Design review of a minibinder against a transposase

Target transposase, possibly a single domain of it: MTLSVLKKDVQKKQILDEFLQHCEKKQIEAIQKNDPLLLCTWIKEARLARRELIALYREKEKHNNQLEQERKSILGIVEHLRSRGINASVVERAHCNTLSGSVS

Starting minibinder: VAEDLIAYLAPEMRKASKKERKEFIRDLKIIALSYIKVKEPSYESVIETLKEIIAYLEKLAKEIDGDGEEEEISLESLLSQ

Predicted starting complex, target first:
Amino acid sequence: MTLSVLKKDVQKKQILDEFLQHCEKKQIEAIQKNDPLLLCTWIKEARLARRELIALYREKEKHNNQLEQERKSILGIVEHLRSRGINASVVERAHCNTLSGSVS
Amino acid sequence: VAEDLIAYLAPEMRKASKKERKEFIRDLKIIALSYIKVKEPSYESVIETLKEIIAYLEKLAKEIDGDGEEEEISLESLLSQ
Repeated sequence: MTLSVLKKDVQKKQILDEFLQHCEKKQIEAIQKNDPLLLCTWIKEARLARRELIALYREKEKHNNQLEQERKSILGIVEHLRSRGINASVVERAHCNTLSGSVS
Repeated sequence: VAEDLIAYLAPEMRKASKKERKEFIRDLKIIALSYIKVKEPSYESVIETLKEIIAYLEKLAKEIDGDGEEEEISLESLLSQ
């Protein structure tokens, strides 16, 4: 349910989430005060913040897809080496450490 | 209350592009969904105001942009219960 972002983007996500909560409060306030200029302003601010959040989620997804492709490539090499009777556990362990370090 | 907000918003939406009208209507629906989550009784007048604005702007958008993009799912039906 909670979408994740890259570790470098965690602080940005938090700032954007808090800003969106603020935008919602200001939008409510604008409607209650019958203030269409204020409503339009905070609608646009929320839209920009949501677009920034979506971009952060897309960067995480791209990173995960890259890791998955690397994992599939490594497992293909491991299976090939196993079919030849070579001990492939050392190769798989080294690359799994890389994959584990990237999962957040 | 809704009438005053619509009086300002309607001219702005007529000047806007098709994309801008769609985005603004979607933004209003997002606000309405936020109020459903809060379930605060004091927000019922805000929800009714949003329903009127959304309905008016969707009608306006159909007049300007045509009927090719009919919105079958409505936040108003969700807001009504």

All structures and binding outcomes here were predicted from modeled complexes, and none was measured.

1. Ile31→Phe changed a residue in the binder's second helix that lay against target Gln27 and Ile43. Under this edit, predicted binding was far better, and the design became the best so far. The ring kept both contacts and also reached target Ile28 and Ile31, so it probably covered this hydrophobic patch more fully. Binder Leu5, Asp27 and Leu28 also gained packing against target Asp35, Arg47 and Ile43, respectively.

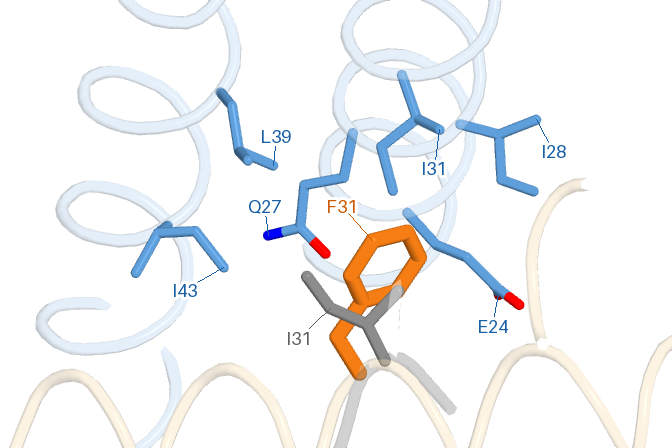
Binder Ile31→Phe, with the old side chain in gray, the new one in orange, and target residues including Gln27, Ile28, Ile31 and Ile43 in blue. Throughout, dashed lines are the polar contacts of just the one model drawn; a bond that most other predictions lack is treated as absent in the text.

2. Glu23→Trp/Leu28→Ser replaced two second-helix residues: a glutamate salt-bridged to target Arg47 and Arg51, and a leucine touching target Ile43. Relative to the best design so far, the pair made a far poorer predicted binder and was dropped. No reliable pose emerged to explain this. Lost charge pairing, lost hydrophobic packing or the bulk of tryptophan could each have contributed.

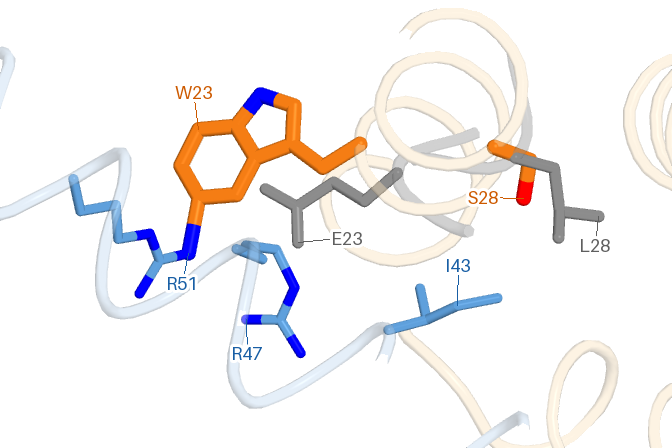
Binder Glu23→Trp/Leu28→Ser beside target Ile43, Arg47 and Arg51.

3. Val1→Gln/Phe31→Met changed the binder's first residue, which grazed target Ile31 and Asn34, and the ring lying on target Gln27, Ile28, Ile31 and Ile43. The pair was predicted to stabilize binding and was carried forward. Gln1 only brushed target Asn34, and Met31 kept just target Gln27 and Ile43. Binder Tyr35 gained packing on target Glu24 and a hydrogen bond to target Gln27, which may have offset packing lost at binder positions 5, 28 and 31. Neither edit could be credited alone.

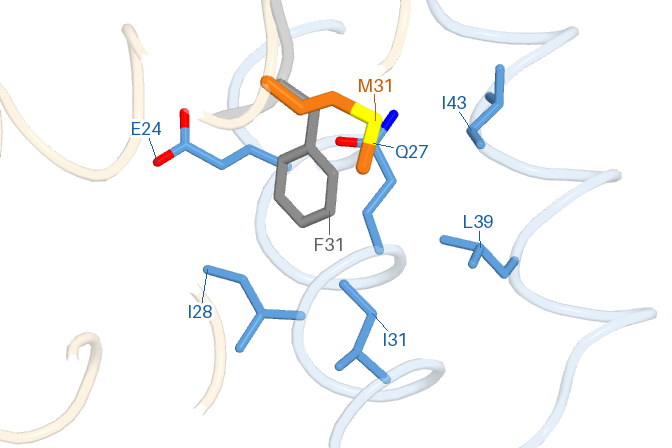
Binder Phe31→Met among target residues including Gln27, Ile28, Ile31 and Ile43.

4. Asp4→Lys reversed the charge of a first-helix residue that touched and hydrogen-bonded to target Asn34. Following the edit, the binder was predicted to bind about as strongly as before, and Asp4 stayed. Lysine kept the contact without the hydrogen bond, suggesting that the bond contributed little.

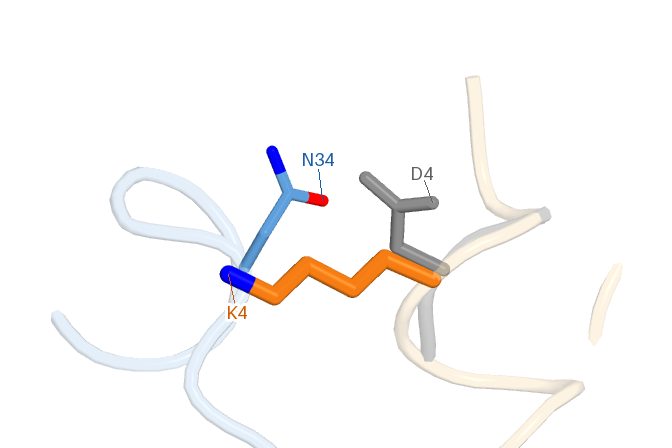
Binder Asp4→Lys next to target Asn34.

5. Met31→Phe/Tyr35→Leu altered the second helix, where methionine touched target Gln27 and Ile43, and tyrosine lay against target Glu24 and Ile28 while hydrogen-bonding to Gln27. Following these edits, the modeled complex showed improved binding, and this became the best design so far. Both new side chains met target Glu24 and Ile28, and Phe31 also touched target Gln27. Binder Leu28 regained target Ile43, while binder Val46 lost target Ile28. The smaller leucine may have made room for the neighboring ring, though neither edit was tested alone in this background.

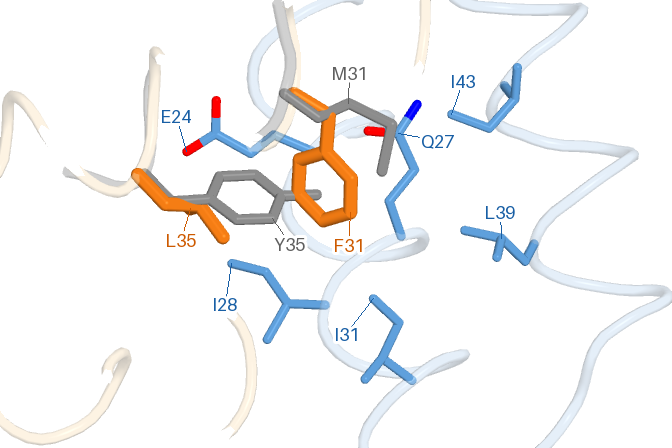
Binder Met31→Phe/Tyr35→Leu with target residues including Glu24, Gln27, Ile28 and Ile43.

6. Tyr43→Arg replaced a third-helix ring that rested on target Ile28. Under this edit, predicted binding was essentially unaffected, and the tyrosine was retained. Arginine formed a salt bridge with target Glu24 instead, while binder Phe31 lost its contact with that glutamate. The new charge pair probably just balanced the lost packing.

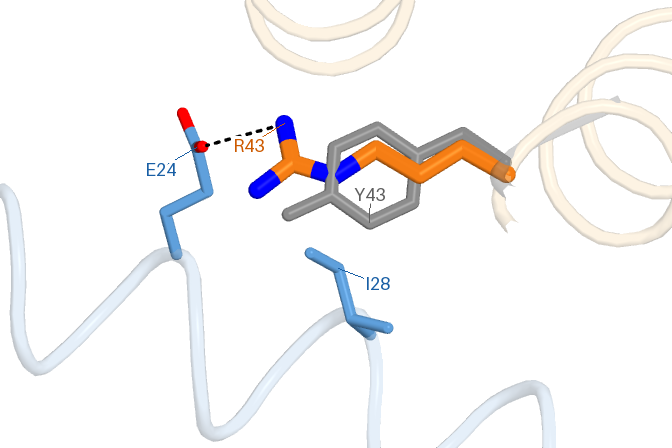
Binder Tyr43→Arg near target Glu24 and Ile28.

7. Asp4→Phe put an aromatic ring in place of the aspartate hydrogen-bonded to target Asn34. Relative to the best design so far, it made a roughly equivalent binder in the prediction and was not kept. The ring lay against target Asn34 and Pro36 with no hydrogen bond. As with lysine, the position appeared to tolerate very different chemistry.

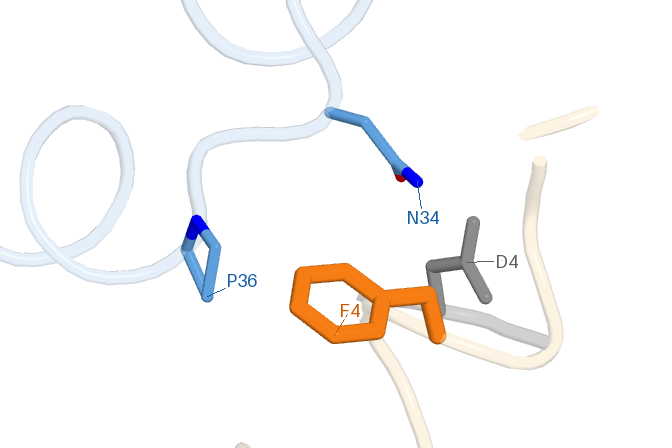
Binder Asp4→Phe beside target Asn34 and Pro36.

8. Tyr8→Arg/Asp27→Pro changed a first-helix tyrosine touching target Pro36 and a second-helix aspartate that lay against target Ile43 and Arg47 and formed salt bridges with Arg47 and Arg50. The pair was computed to be strongly destabilizing for binding and was discarded. The binder could not be placed with confidence. Proline removed the negative charge and may have distorted the helix, but the arginine could also have done harm.

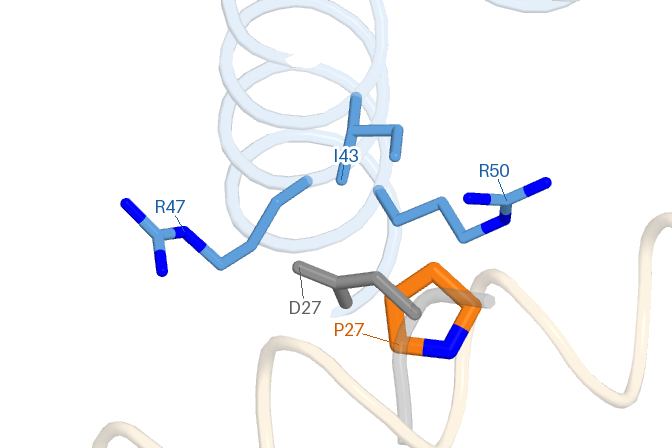
Binder Asp27→Pro with target Ile43, Arg47 and Arg50.

9. Asp4→Leu/Glu23→Arg removed two acids, the first hydrogen-bonded to target Asn34 and the second paired with target Arg47 and Arg51. Following these edits, the binder was expected to bind about as strongly as before, and neither was adopted. Leu4 still touched target Asn34. Arg23 lay against target Arg47, close to its positive charge and that of Arg51, and binder Glu20 lost its bridge to Arg47. Binder Phe31 traded target Glu24 for Ile43. The tolerated charge reversal suggested that the Glu23 bridges were dispensable.

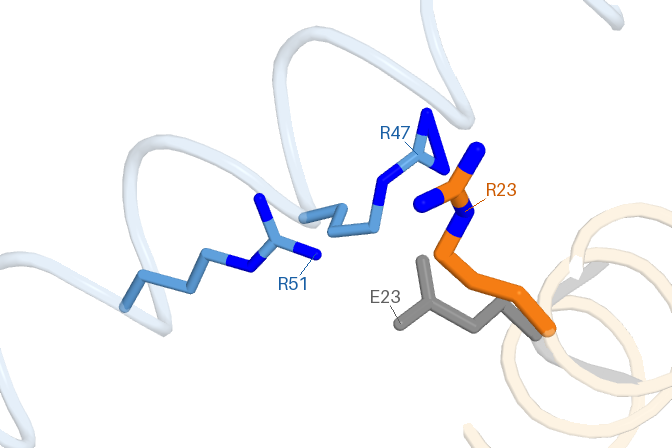
Binder Glu23→Arg near target Arg47 and Arg51.

10. Leu5→Tyr enlarged a first-helix residue nestled among target Ile31, Asn34, Asp35 and Pro36. Following the edit, the modeled complex showed impaired binding, so leucine stayed. Tyrosine kept those contacts, reached target Leu39 and hydrogen-bonded to the target backbone at Ala30, Ile31 and Asp35. These added contacts did not explain the loss, although crowding or the cost of burying a hydroxyl might have.

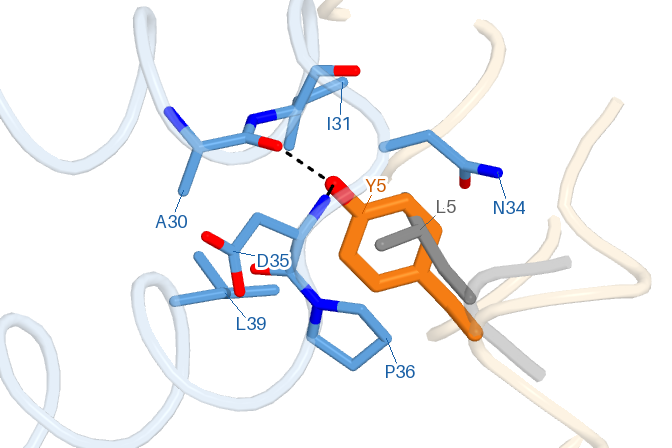
Binder Leu5→Tyr among target Ala30, Ile31, Asn34, Asp35, Pro36 and Leu39.

11. Tyr8→Phe/Glu23→Ile took the hydroxyl from the ring on target Pro36 and removed the acid paired with target Arg47 and Arg51. Under these edits, computed binding was about the same, and they were set aside. Phe8 touched target Pro36 and Leu37, and Ile23 rested on target Arg47. Binder Glu20 lost its salt bridge, and binder Arg26 came near the like charges of target Arg47 and Arg50. Position 23 again seemed not to need an acid.

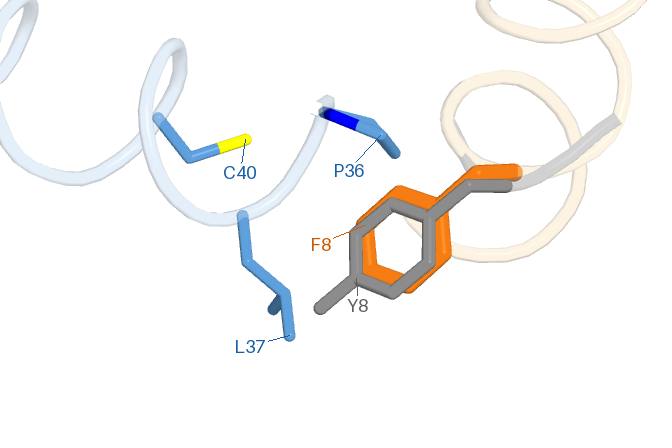
Binder Tyr8→Phe with target Pro36, Leu37 and Cys40.

12. Gln1→Phe/Phe31→Tyr changed the first residue, which made a backbone hydrogen bond to target Asn34, and the ring lying on target Glu24, Gln27 and Ile28. Relative to the best design so far, the result was a far poorer predicted binder, and it was dropped. No dependable pose was obtained. A hydroxyl may have been costly beside the target's isoleucines, but an effect of Phe1 could not be excluded.

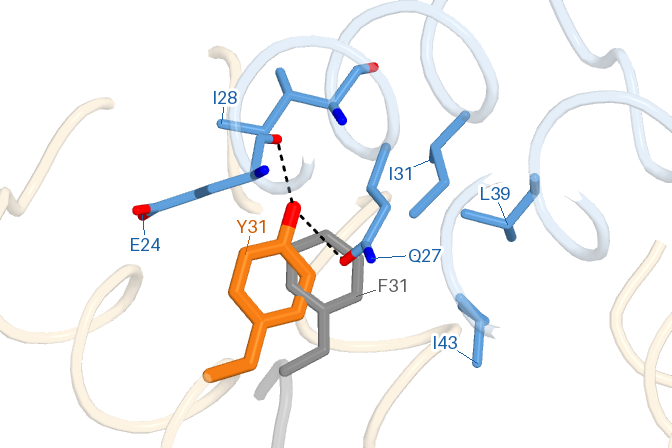
Binder Phe31→Tyr among target residues including Glu24, Gln27, Ile28 and Ile31.

13. Gln1→Asn/Tyr8→Phe shortened the residue whose backbone bonded to target Asn34 and trimmed the side chain on target Pro36. The predicted verdict was neutral for binding, and the best design so far stood. Asn1 only grazed target Asn34, while Phe8 again touched target Pro36 and Leu37. Together with design 11, this suggested that the Tyr8 hydroxyl added little.

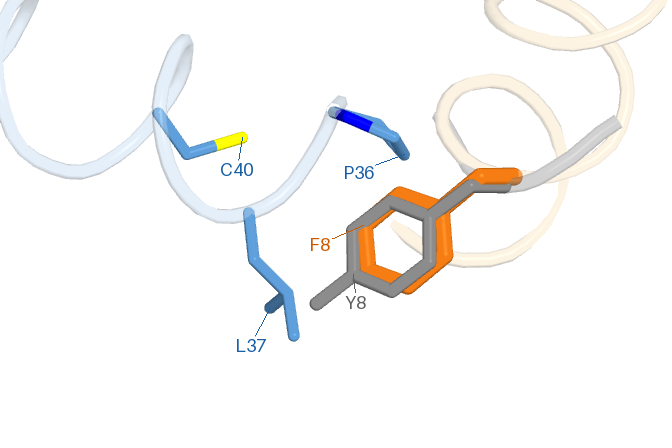
Binder Tyr8→Phe beside target Pro36, Leu37 and Cys40.

14. Phe24→Leu/Asp27→Arg replaced a second-helix ring on target Cys40 and Ile43 and the aspartate bridging target Arg47 and Arg50. Following these edits, the binder was predicted to bind far more weakly, and neither was kept. Leu24 scarcely reached target Ile43, and Arg27 lay against the like-charged target Arg50. The binder shifted, losing its Glu23 salt bridges and the contact of its Leu28 with target Ile43. Charge repulsion and reduced packing were both plausible causes.

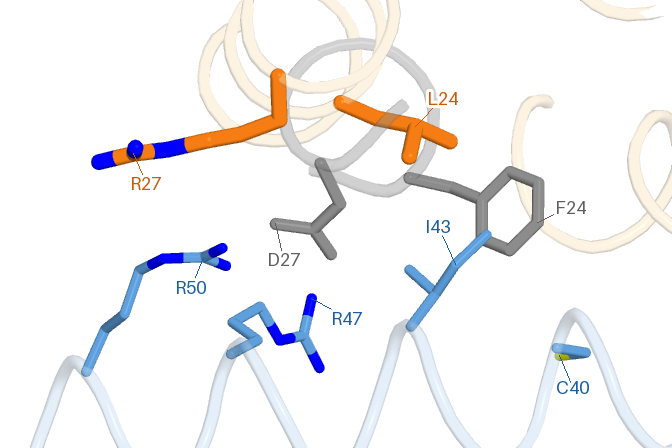
Binder Phe24→Leu/Asp27→Arg with target Cys40, Ile43, Arg47 and Arg50.

15. Tyr43→Leu/Ala61→Glu altered two third-helix residues, the first touching target Ile28 and the second making no lasting target contact. Following these edits, the modeled complex showed essentially unchanged binding, and they were not carried forward. Leucine kept the contact with target Ile28, and Glu61 found no steady partner. An aliphatic side chain apparently served about as well as the ring.

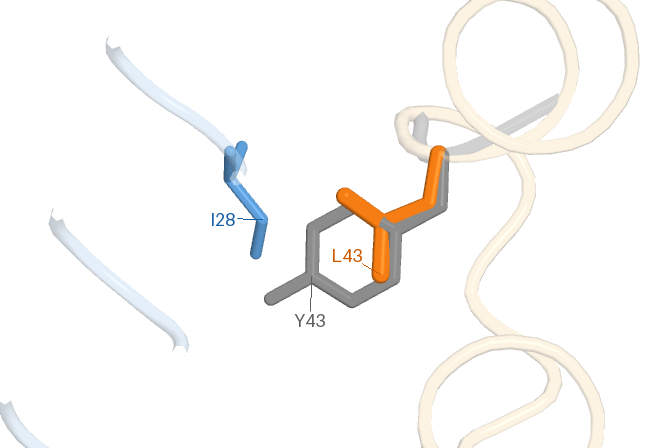
Binder Tyr43→Leu next to target Ile28.

16. Asp27→Phe/Ser34→Lys replaced the acid paired with target Arg47 and Arg50 and a second-helix serine hydrogen-bonded to target Glu24. Under these edits, predicted binding was far worse, and the design was discarded. Phe27 touched target Gln27, Ile43, Ala46 and Arg47 but could form no salt bridge, and Lys34 sat near the positive charge of target Arg50. Binder Glu20 and Glu23 also lost charge pairing, and target Cys40 touched binder Tyr8 instead of Phe24. The added packing probably could not make up for the poorer charge match, though the two edits were not separated.

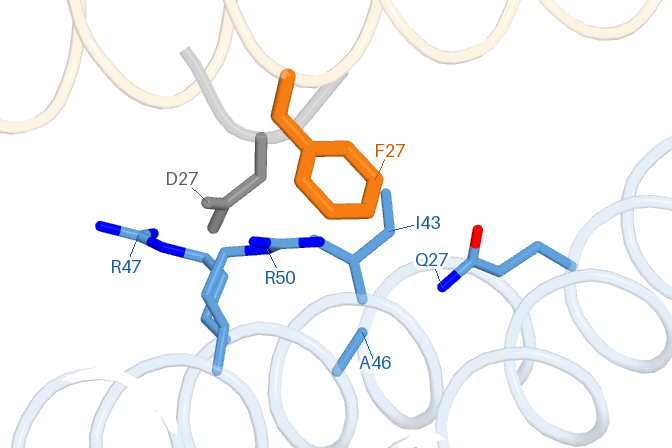
Binder Asp27→Phe among target Gln27, Ile43, Ala46, Arg47 and Arg50.

17. Asp4→Gln/Asp27→Ile changed the aspartate bonded to target Asn34 and the one bridging target Arg47 and Arg50. The pair was predicted to be strongly destabilizing for binding and was dropped. Gln4 preserved the contacts with target Asn34. Ile27 still lay on target Ile43 and Arg47 but made no salt bridges, and binder Glu20, Glu23 and Leu28 lost contacts too. Since position 4 had tolerated other edits, losing Asp27 was the likelier cause.

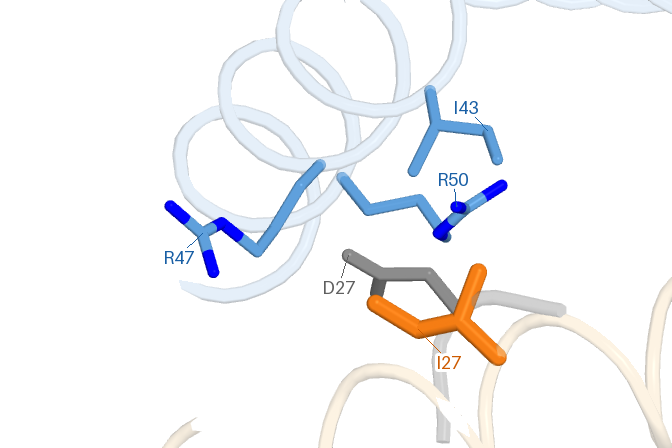
Binder Asp27→Ile beside target Ile43, Arg47 and Arg50.

The best design overall was design 5, which differed from the start by Val1→Gln/Ile31→Phe/Tyr35→Leu. It was predicted to bind far better than the start, and its interface was modeled with confidence.

Final sequence: QAEDLIAYLAPEMRKASKKERKEFIRDLKIFALSLIKVKEPSYESVIETLKEIIAYLEKLAKEIDGDGEEEEISLESLLSQ

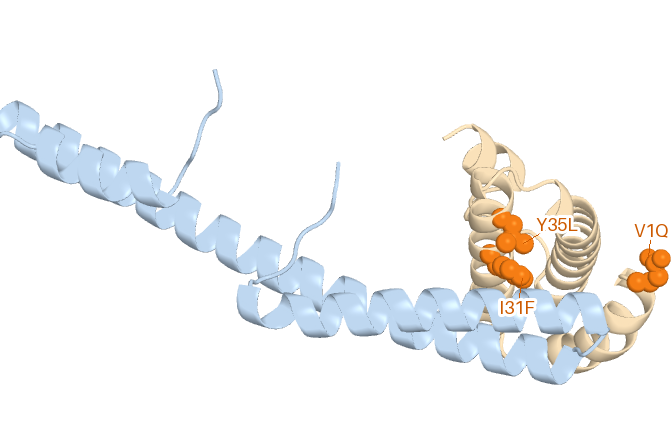
The final complex, with the target in pale blue, the binder in pale orange and the side chains that differ from the start as orange spheres.

The predictions favored a binder whose second helix covered the target's hydrophobic surface and offered negative charge to the adjoining arginines. Phenylalanine at binder position 31, near target Gln27 and Ile28, gave the only gain traced to a single edit. It did best alongside Leu35, although methionine at 31 also appeared in an improved design. Binder Phe24 and Leu28 covered target Ile43, and binder Ser34 bonded to target Glu24. These looked worth keeping, but each was changed only together with another residue. Binder Val46, Thr49 and Leu50 lay on target Ile31 and went untested.

Among the charges, the predictions most favored aspartate at binder position 27, facing target Arg47 and Arg50. Every design that replaced it fared far worse, though each carried a second edit. Binder position 23 was more forgiving, accepting arginine or isoleucine in paired edits. Position 4 took charged or hydrophobic residues, position 8 tyrosine or phenylalanine, and position 43 leucine or arginine, all without predicted gain.

The predictions argued against tyrosine at binder position 5 and, less certainly, at 31, and against proline, a positive charge or a hydrophobic side chain at 27. They favored keeping Leu5 against the target loop at Asn34, Phe31 and Leu35 over target Ile28, and Asp27 paired with the target's arginines.